Interviewer: The target is the minor tail protein: MSTTVIRAIGELTPPPPEPVAVQIVEVHASRIELRAGDQTISVATLFSRGPSWVVDPSIPGVPPCPAFLVTNRSEAIDALTQVGHIYVAAKTGEIK

The starting nanobody, numbered sequentially along its chain, is: EVQLVESGGGLVQAGGSLRLSCVASGITISTHLMAWYRQPPGNERDWVATIYRTSTVYADSVKGRFTVSRDNAKNTLYLQMNSLEPEDTATYYCWDDNNRIWGQGTLVTVSS

Structure prediction before any mutation:
Amino acid sequence: MSTTVIRAIGELTPPPPEPVAVQIVEVHASRIELRAGDQTISVATLFSRGPSWVVDPSIPGVPPCPAFLVTNRSEAIDALTQVGHIYVAAKTGEIK
Amino acid sequence: EVQLVESGGGLVQAGGSLRLSCVASGITISTHLMAWYRQPPGNERDWVATIYRTSTVYADSVKGRFTVSRDNAKNTLYLQMNSLEPEDTATYYCWDDNNRIWGQGTLVTVSS
């Protein structure tokens, strides 16, 4: 008798984790957030009468980094984007 | 009384240097977002430089010539101005963004 054995789905290795994703959310004219789902990861805030922005690059679970200044909104977005790359890399490595 | 007091302005020839001081009293500015602005005669107040902790940024027109710094022990903000040009003529104001207060200003006149 030849019997085709259908293996149970219970995989020998766990399925790959879901991709870590982040987004830049422009909350209002003076505040931009880097978010993972509903969690705010890092923030950029316009504090002066213009044009300076303060970027707080701290990421939960990573040693804190000092806040720093950039001169315009585009630079603030670029800075948060770079923080996002670091966050995604860290969470991808942590999950593995 | 809570105030910021600028000093160090004056008349200087083009190519010269000045250092402005902004002394804070009644508040501590060591961790504050502080900035220098300037108002040329008959014009709007323009941003010059910002300092927050050890981070500094400058308007393009002053990069490489002006340096902002802070002495926390003296509760004082500085603006070192080098290679001055007639276009730098203005009243210079310090600003504490945390408390939303201006200093009274100090006049800098750069002659050619």
């Amino acid at each position: 008798m030849s019997t085709t054995v259908i293996r149970a789905i219970g995989e020998l290795t766990p399925p790959p984790p879901e991709p870590v994703a982040v987004q830049i959310v422009e909350v209002h004219a003076s505040r931009i957030e880097l978010r993972a789902g509903d969690q705010t990861i890092s923030v950029a805030t316009l504090f002066s009468r213009g044009p300076s922005w303060v970027v707080d690059p701290s990421i939960p679970g990573v040693p804190p980094c000092p806040a720093f200044l950039v001169t315009n909104r585009s630079e603030a977005i670029d800075a948060l984007t770079q923080v996002g790359h670091i966050y995604v890399a860290a969470k991808t490595g942590e999950i593995k | 009384e809570v105030q910021l007091v600028e000093s160090g302005g004056g008349l200087v020839q083009a190519g010269g240097s000045l250092r402005l001081s902004c002394v804070a009293s009644g508040i501590t500015i060591s961790t504050h977002l502080m900035a220098w602005y300037r108002q040329p005669p008959g014009n709007e107040r323009d941003w010059v430089a910002t300092i927050y902790r050890t981070s500094t940024v400058y308007a393009d027109s002053v990069k490489g010539r002006f340096t902002v710094s802070r002495d926390n022990a003296k509760n004082t903000l500085y603006l070192q101005m080098n290679s001055l040009e007639p276009e730098d003529t203005a009243t210079y104001y310090c600003w504490d963004d945390n408390n939303r207060i201006w200093g009274q200003g100090t006049l800098v006149t750069v002659s050619s």

Designer: All structures and binding outcomes here are computed predictions, and none has been measured experimentally.

Interviewer: The first step changes the binder's leucine 33 to methionine. What happens?

Designer: Leu33, in CDR1, rests against the target's Phe47 and Val54. The mutation is predicted to be harmful, so the starting design remains the template, the best design so far. Methionine reaches the same residues, so the contacts don't explain the loss, though its flexible chain may cost more to hold still.

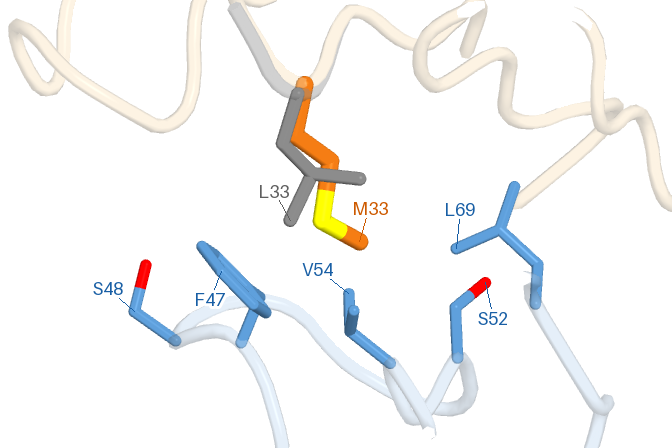
Leucine 33 to methionine, with the old side chain gray, the new one orange and target residues, including Phe47 and Val54, blue. Throughout, dashed lines are the polar contacts of just the one model drawn; the text counts only contacts that most of the models share.

Interviewer: What about leucine 33 to tyrosine together with threonine 50 to tyrosine?

Designer: Besides Leu33, this replaces CDR2's Thr50, which hydrogen-bonds to target Ser52 and touches target Leu69. Predicted affinity falls sharply, and no reliable binding pose emerges. Two large rings may crowd the interface, but neither can be blamed alone.

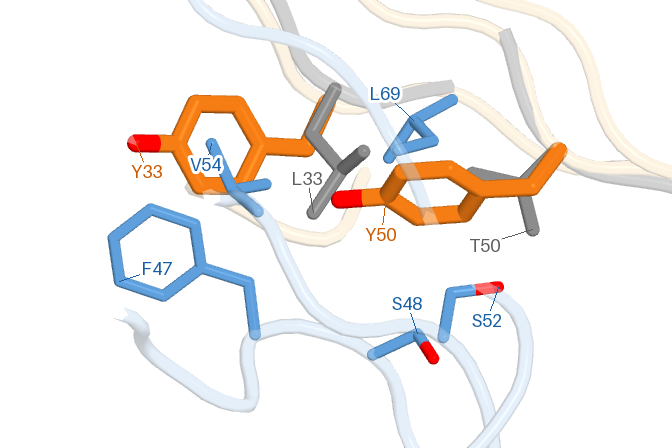
Leucine 33 to tyrosine and threonine 50 to tyrosine, near target Phe47, Ser52 and Val54.

Interviewer: And valine 57 to alanine?

Designer: Val57, in CDR2, lies along the target's Leu69, Val70 and Thr71. The variant is predicted to bind worse. Alanine keeps only Leu69, probably because a methyl group is too short to cover that stretch.

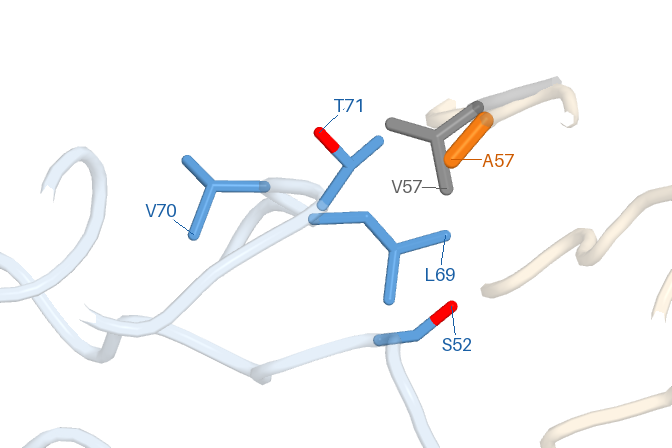
Valine 57 to alanine, beside target Leu69, Val70 and Thr71.

Interviewer: How does arginine 53 to tyrosine fare?

Designer: Arg53, also in CDR2, only grazes target Ala67. The change is predicted to be harmless but brings no gain, so it isn't kept. Tyrosine finds no lasting contact, which suggests this side chain contributes little.

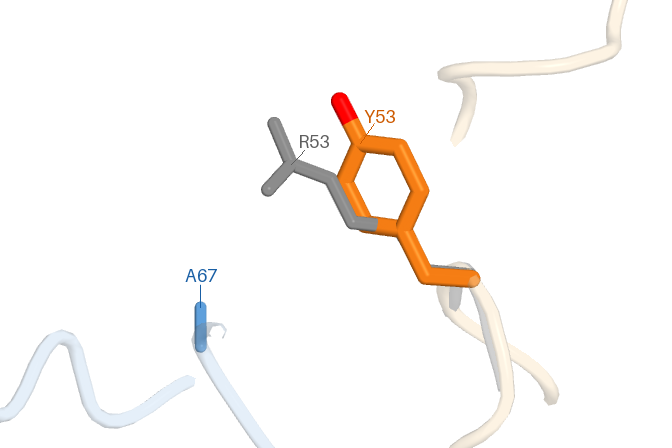
Arginine 53 to tyrosine, with target Ala67.

Interviewer: What does leucine 33 to threonine do?

Designer: It replaces the leucine lying against target Phe47 and Val54. Predicted affinity drops steeply, and the binder has no dependable placement. A shorter, polar side chain probably covers that hydrophobic patch poorly.

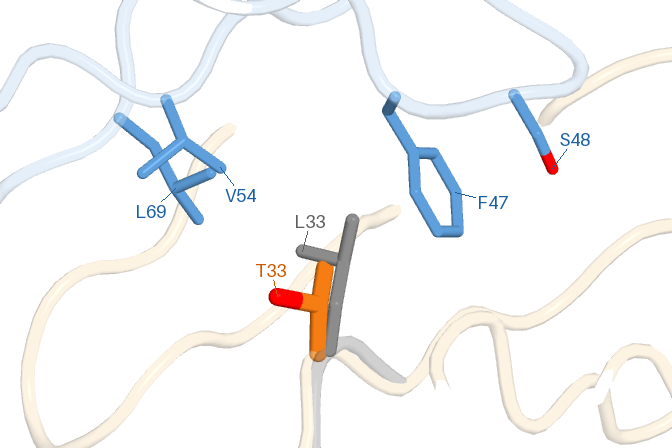
Leucine 33 to threonine, near target Phe47 and Val54.

Interviewer: And threonine 56 to methionine?

Designer: Thr56, in CDR2, just brushes target Leu69. Predicted affinity is about unchanged, and the template stays. Methionine's contact is equally faint, so its extra hydrophobic surface seems to go unused.

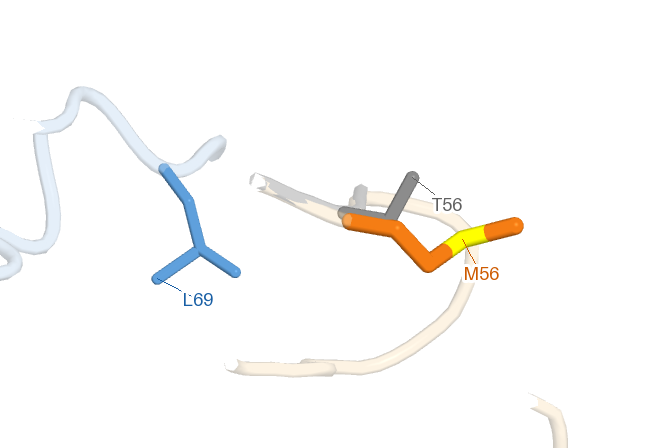
Threonine 56 to methionine, with target Leu69.

Interviewer: The next step pairs leucine 33 to tyrosine with isoleucine 51 to arginine. What follows?

Designer: Leu33 covers target Phe47 and Val54, while CDR2's Ile51 hardly reaches target Leu69. The pair is predicted to be harmful. Both new residues retain those contacts, but the binder's Tyr52 loses target Val54. The loops may settle differently, though either mutation could be responsible. Since Tyr33 permits a pose here, Tyr50 probably contributes to the larger loss in the earlier pair.

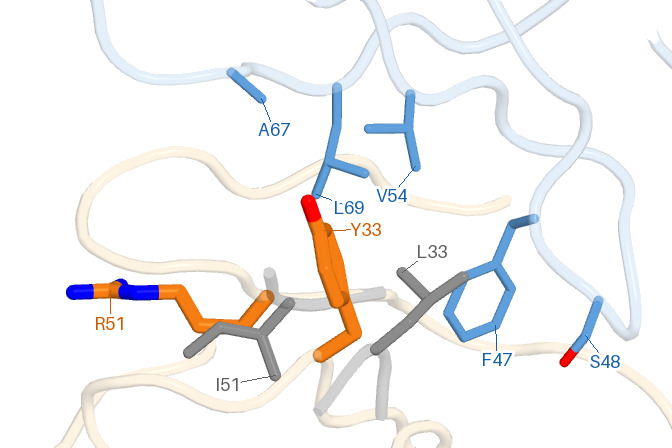
Leucine 33 to tyrosine and isoleucine 51 to arginine, with target Phe47, Val54 and Leu69.

Interviewer: What about tyrosine 52 to asparagine with serine 55 to aspartate?

Designer: Both are in CDR2. Tyr52 lies against the target's Val54, Ala67 and Leu69, while Ser55 touches its Phe68 and Leu69 and hydrogen-bonds to the Leu69 backbone. This variant is predicted to bind far worse, with no convincing pose. Removing a ring and adding a charge beside a nonpolar surface could both hurt, and this step can't separate them.

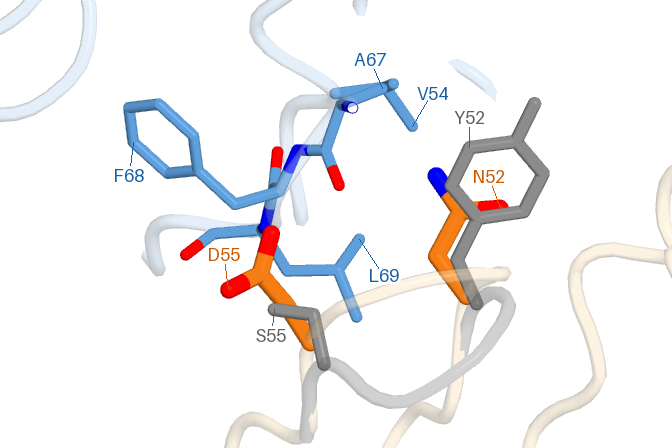
Tyrosine 52 to asparagine and serine 55 to aspartate, near target Val54, Ala67, Phe68 and Leu69.

Interviewer: In CDR3, what comes of aspartate 97 to leucine?

Designer: Asp97 touches target Phe47 and hydrogen-bonds to the backbone of target Ser48. Predicted affinity falls, and the pose becomes uncertain. Leucine's side chain cannot make that hydrogen bond, which is the likely cost.

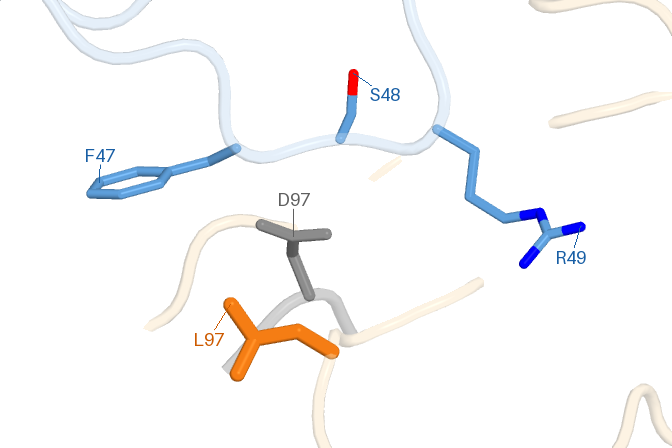
Aspartate 97 to leucine, beside target Phe47, Ser48 and Arg49.

Interviewer: And aspartate 97 to glutamate?

Designer: This replaces the same aspartate at target Phe47 and Ser48. It is predicted to be helpful, and the variant becomes the template. Glu97 preserves the old contacts, rests against Ser48 and also hydrogen-bonds to its side chain. The binder's Arg100 gains a hydrogen bond to that serine too. The extra methylene probably lets the carboxylate reach this target loop more comfortably.

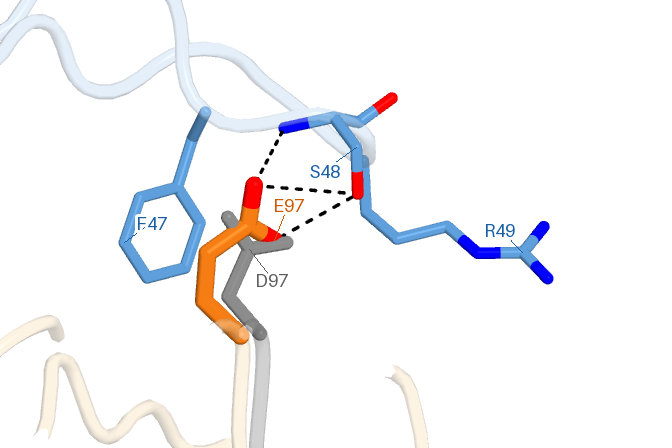
Aspartate 97 to glutamate, beside target Phe47, Ser48 and Arg49.

Interviewer: On that template, what about leucine 33 to phenylalanine with threonine 50 to serine?

Designer: Leu33 still meets target Phe47 and Val54. Thr50 here touches the target's Phe47, Ser52 and Leu69, with a hydrogen bond to Ser52. Predicted affinity rises, and both mutations join Glu97 in the template.

Phe33 has the same partners as leucine, and Ser50 retains Phe47 and the hydrogen bond while giving up its other packing. The binder's Tyr52 also loses target Val54, and its Ser55 stops resting against target Leu69. A ring may suit the hydrophobic patch while serine makes room, but neither mutation can take the credit alone.

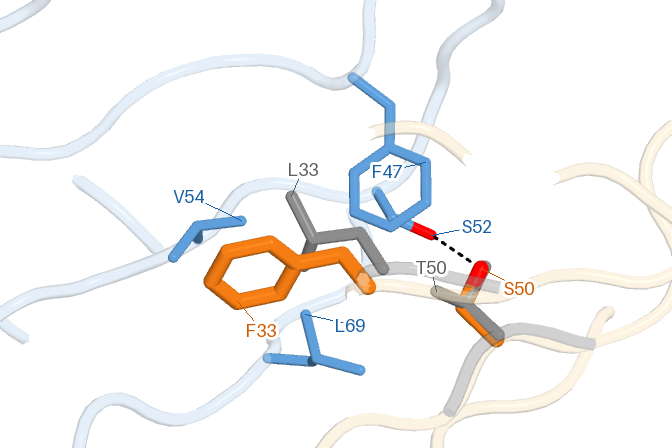
Leucine 33 to phenylalanine and threonine 50 to serine, with target Phe47, Ser52, Val54 and Leu69.

Interviewer: How does tyrosine 52 to glutamine turn out?

Designer: Tyr52 now leans on target Ala67 and Leu69. The mutation is predicted to be very harmful. Glutamine holds only Leu69, suggesting that this surface needs the broad ring, as the earlier pair containing Asn52 also hints.

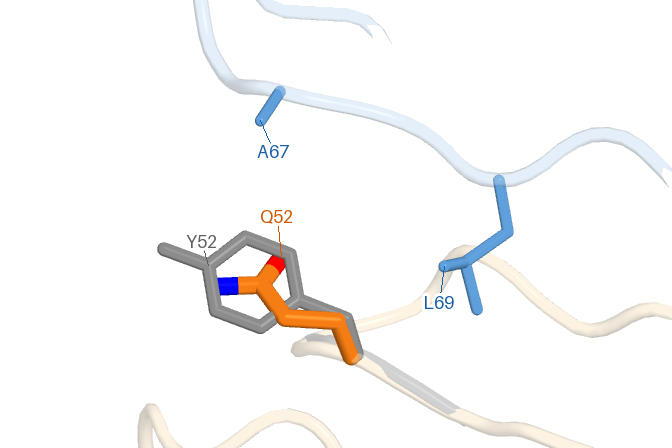
Tyrosine 52 to glutamine, beside target Ala67 and Leu69.

Interviewer: What about phenylalanine 33 to leucine plus serine 50 to isoleucine?

Designer: Both old residues touch target Phe47; Phe33 also meets target Val54, and Ser50 bonds to target Ser52. Predicted binding is far worse, and no trustworthy pose appears. Leucine works in earlier templates, so suspicion falls on isoleucine, though this step doesn't isolate it.

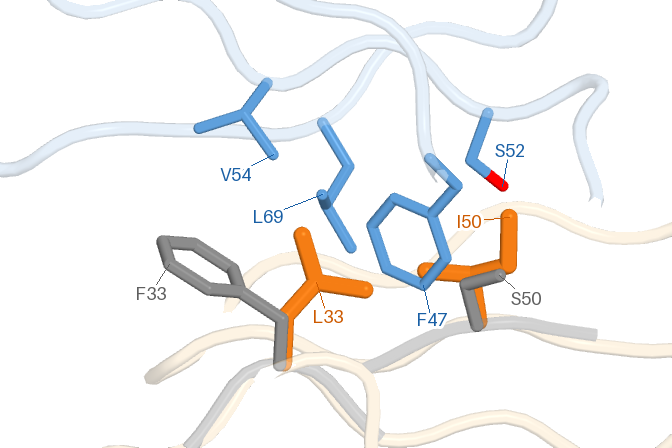
Phenylalanine 33 to leucine and serine 50 to isoleucine, near target Phe47, Ser52 and Val54.

Interviewer: And serine 50 to arginine?

Designer: Ser50 sits against target Phe47 and offers its hydroxyl to target Ser52. Predicted affinity falls a long way, leaving the binder's placement unresolved. A long, charged side chain probably cannot fit in that space.

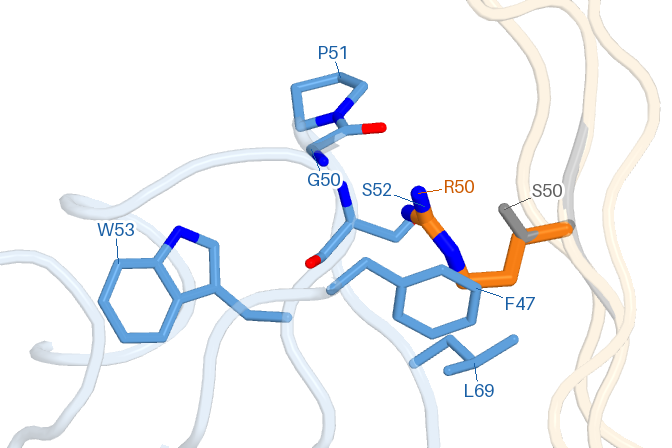
Serine 50 to arginine, with target Phe47, Pro51 and Ser52.

Interviewer: What does isoleucine 51 to asparagine do?

Designer: Ile51 makes only glancing contact with target Leu69. The variant is predicted to bind better and becomes the template. Asn51 is just as marginal to the interface, but the binder's framework Trp47 gains contact with target Ser52. The benefit may be indirect, through how CDR2 sits; the residue's own contacts don't explain it.

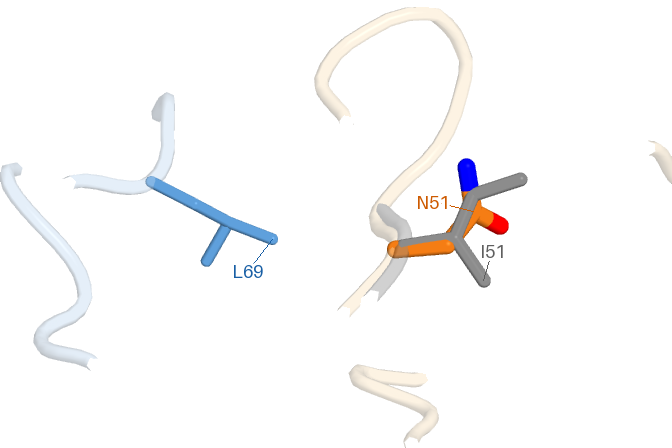
Isoleucine 51 to asparagine, with target Leu69.

Interviewer: And serine 50 to isoleucine by itself?

Designer: Ser50 still touches target Phe47 and hydrogen-bonds to target Ser52. The mutation is predicted to be strongly harmful. Ile50 meets the target's Phe47, Pro51 and Val54, but the hydrogen bond is gone and the binder shifts.

Its Tyr37 now bonds to the backbone of target Arg49 instead of Gly50, and its Trp47 leaves target Ser52 and Thr71. Binder Tyr52 and Ser55 pick up target Asp56 and Pro66, respectively. Trading the hydroxyl for nonpolar bulk seems to force a poorer fit despite the new contacts.

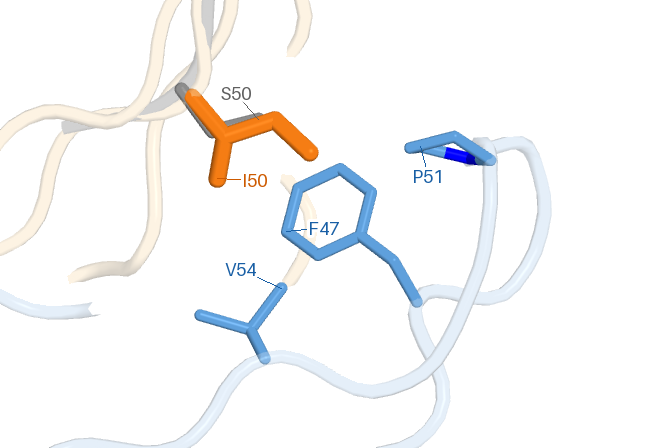
Serine 50 to isoleucine, near target Phe47, Pro51 and Val54.

Interviewer: Which design comes out best overall?

Designer: The one carrying Phe33, Ser50, Asn51 and Glu97: EVQLVESGGGLVQAGGSLRLSCVASGITISTHFMAWYRQPPGNERDWVASNYRTSTVYADSVKGRFTVSRDNAKNTLYLQMNSLEPEDTATYYCWDENNRIWGQGTLVTVSS

It is predicted to bind far better than the starting nanobody, and its interface is modeled with confidence.

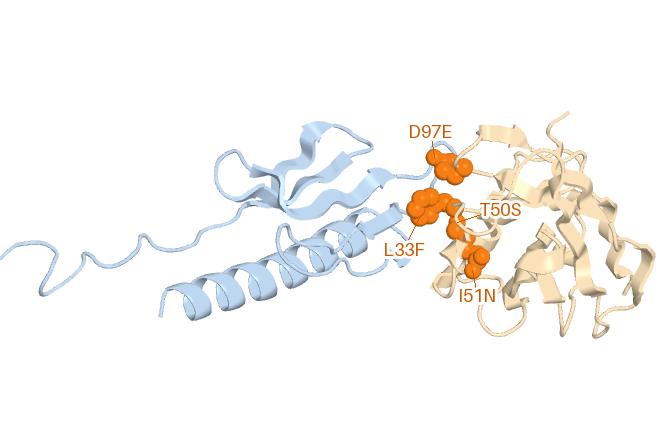
The final complex, with the target pale blue, the binder pale orange and side chains that differ from the start as orange spheres.

Interviewer: So what does this target want from a binder?

Designer: The predictions favor nonpolar cover for the target's Phe47, Val54, Ala67 and Leu69, with well-placed hydrogen bonds alongside. On the binder, that means an aromatic ring at 52, valine's reach at 57, and leucine or phenylalanine at 33, with phenylalanine favored in combination with Ser50.

Position 50 is best served by a small hydroxyl side chain bonding to target Ser52. At 97, glutamate is favored for engaging target Ser48, supported by the binder's Arg100. Asparagine is favored at 51, perhaps indirectly.

The binder's Ser55 and Tyr37 bond to the target backbone at Leu69 and Gly50. Its Trp47 covers target Pro51, Ser52 and Thr71, and its Trp95 and Trp102 lie against target Arg49. These look worth keeping, though no step tests them individually.

The predictions argue against bulk at 50, threonine or methionine at 33, an amide at 52, alanine at 57 and leucine at 97. The mutations tried at the fringe positions, 53 and 56, offer no predicted gain.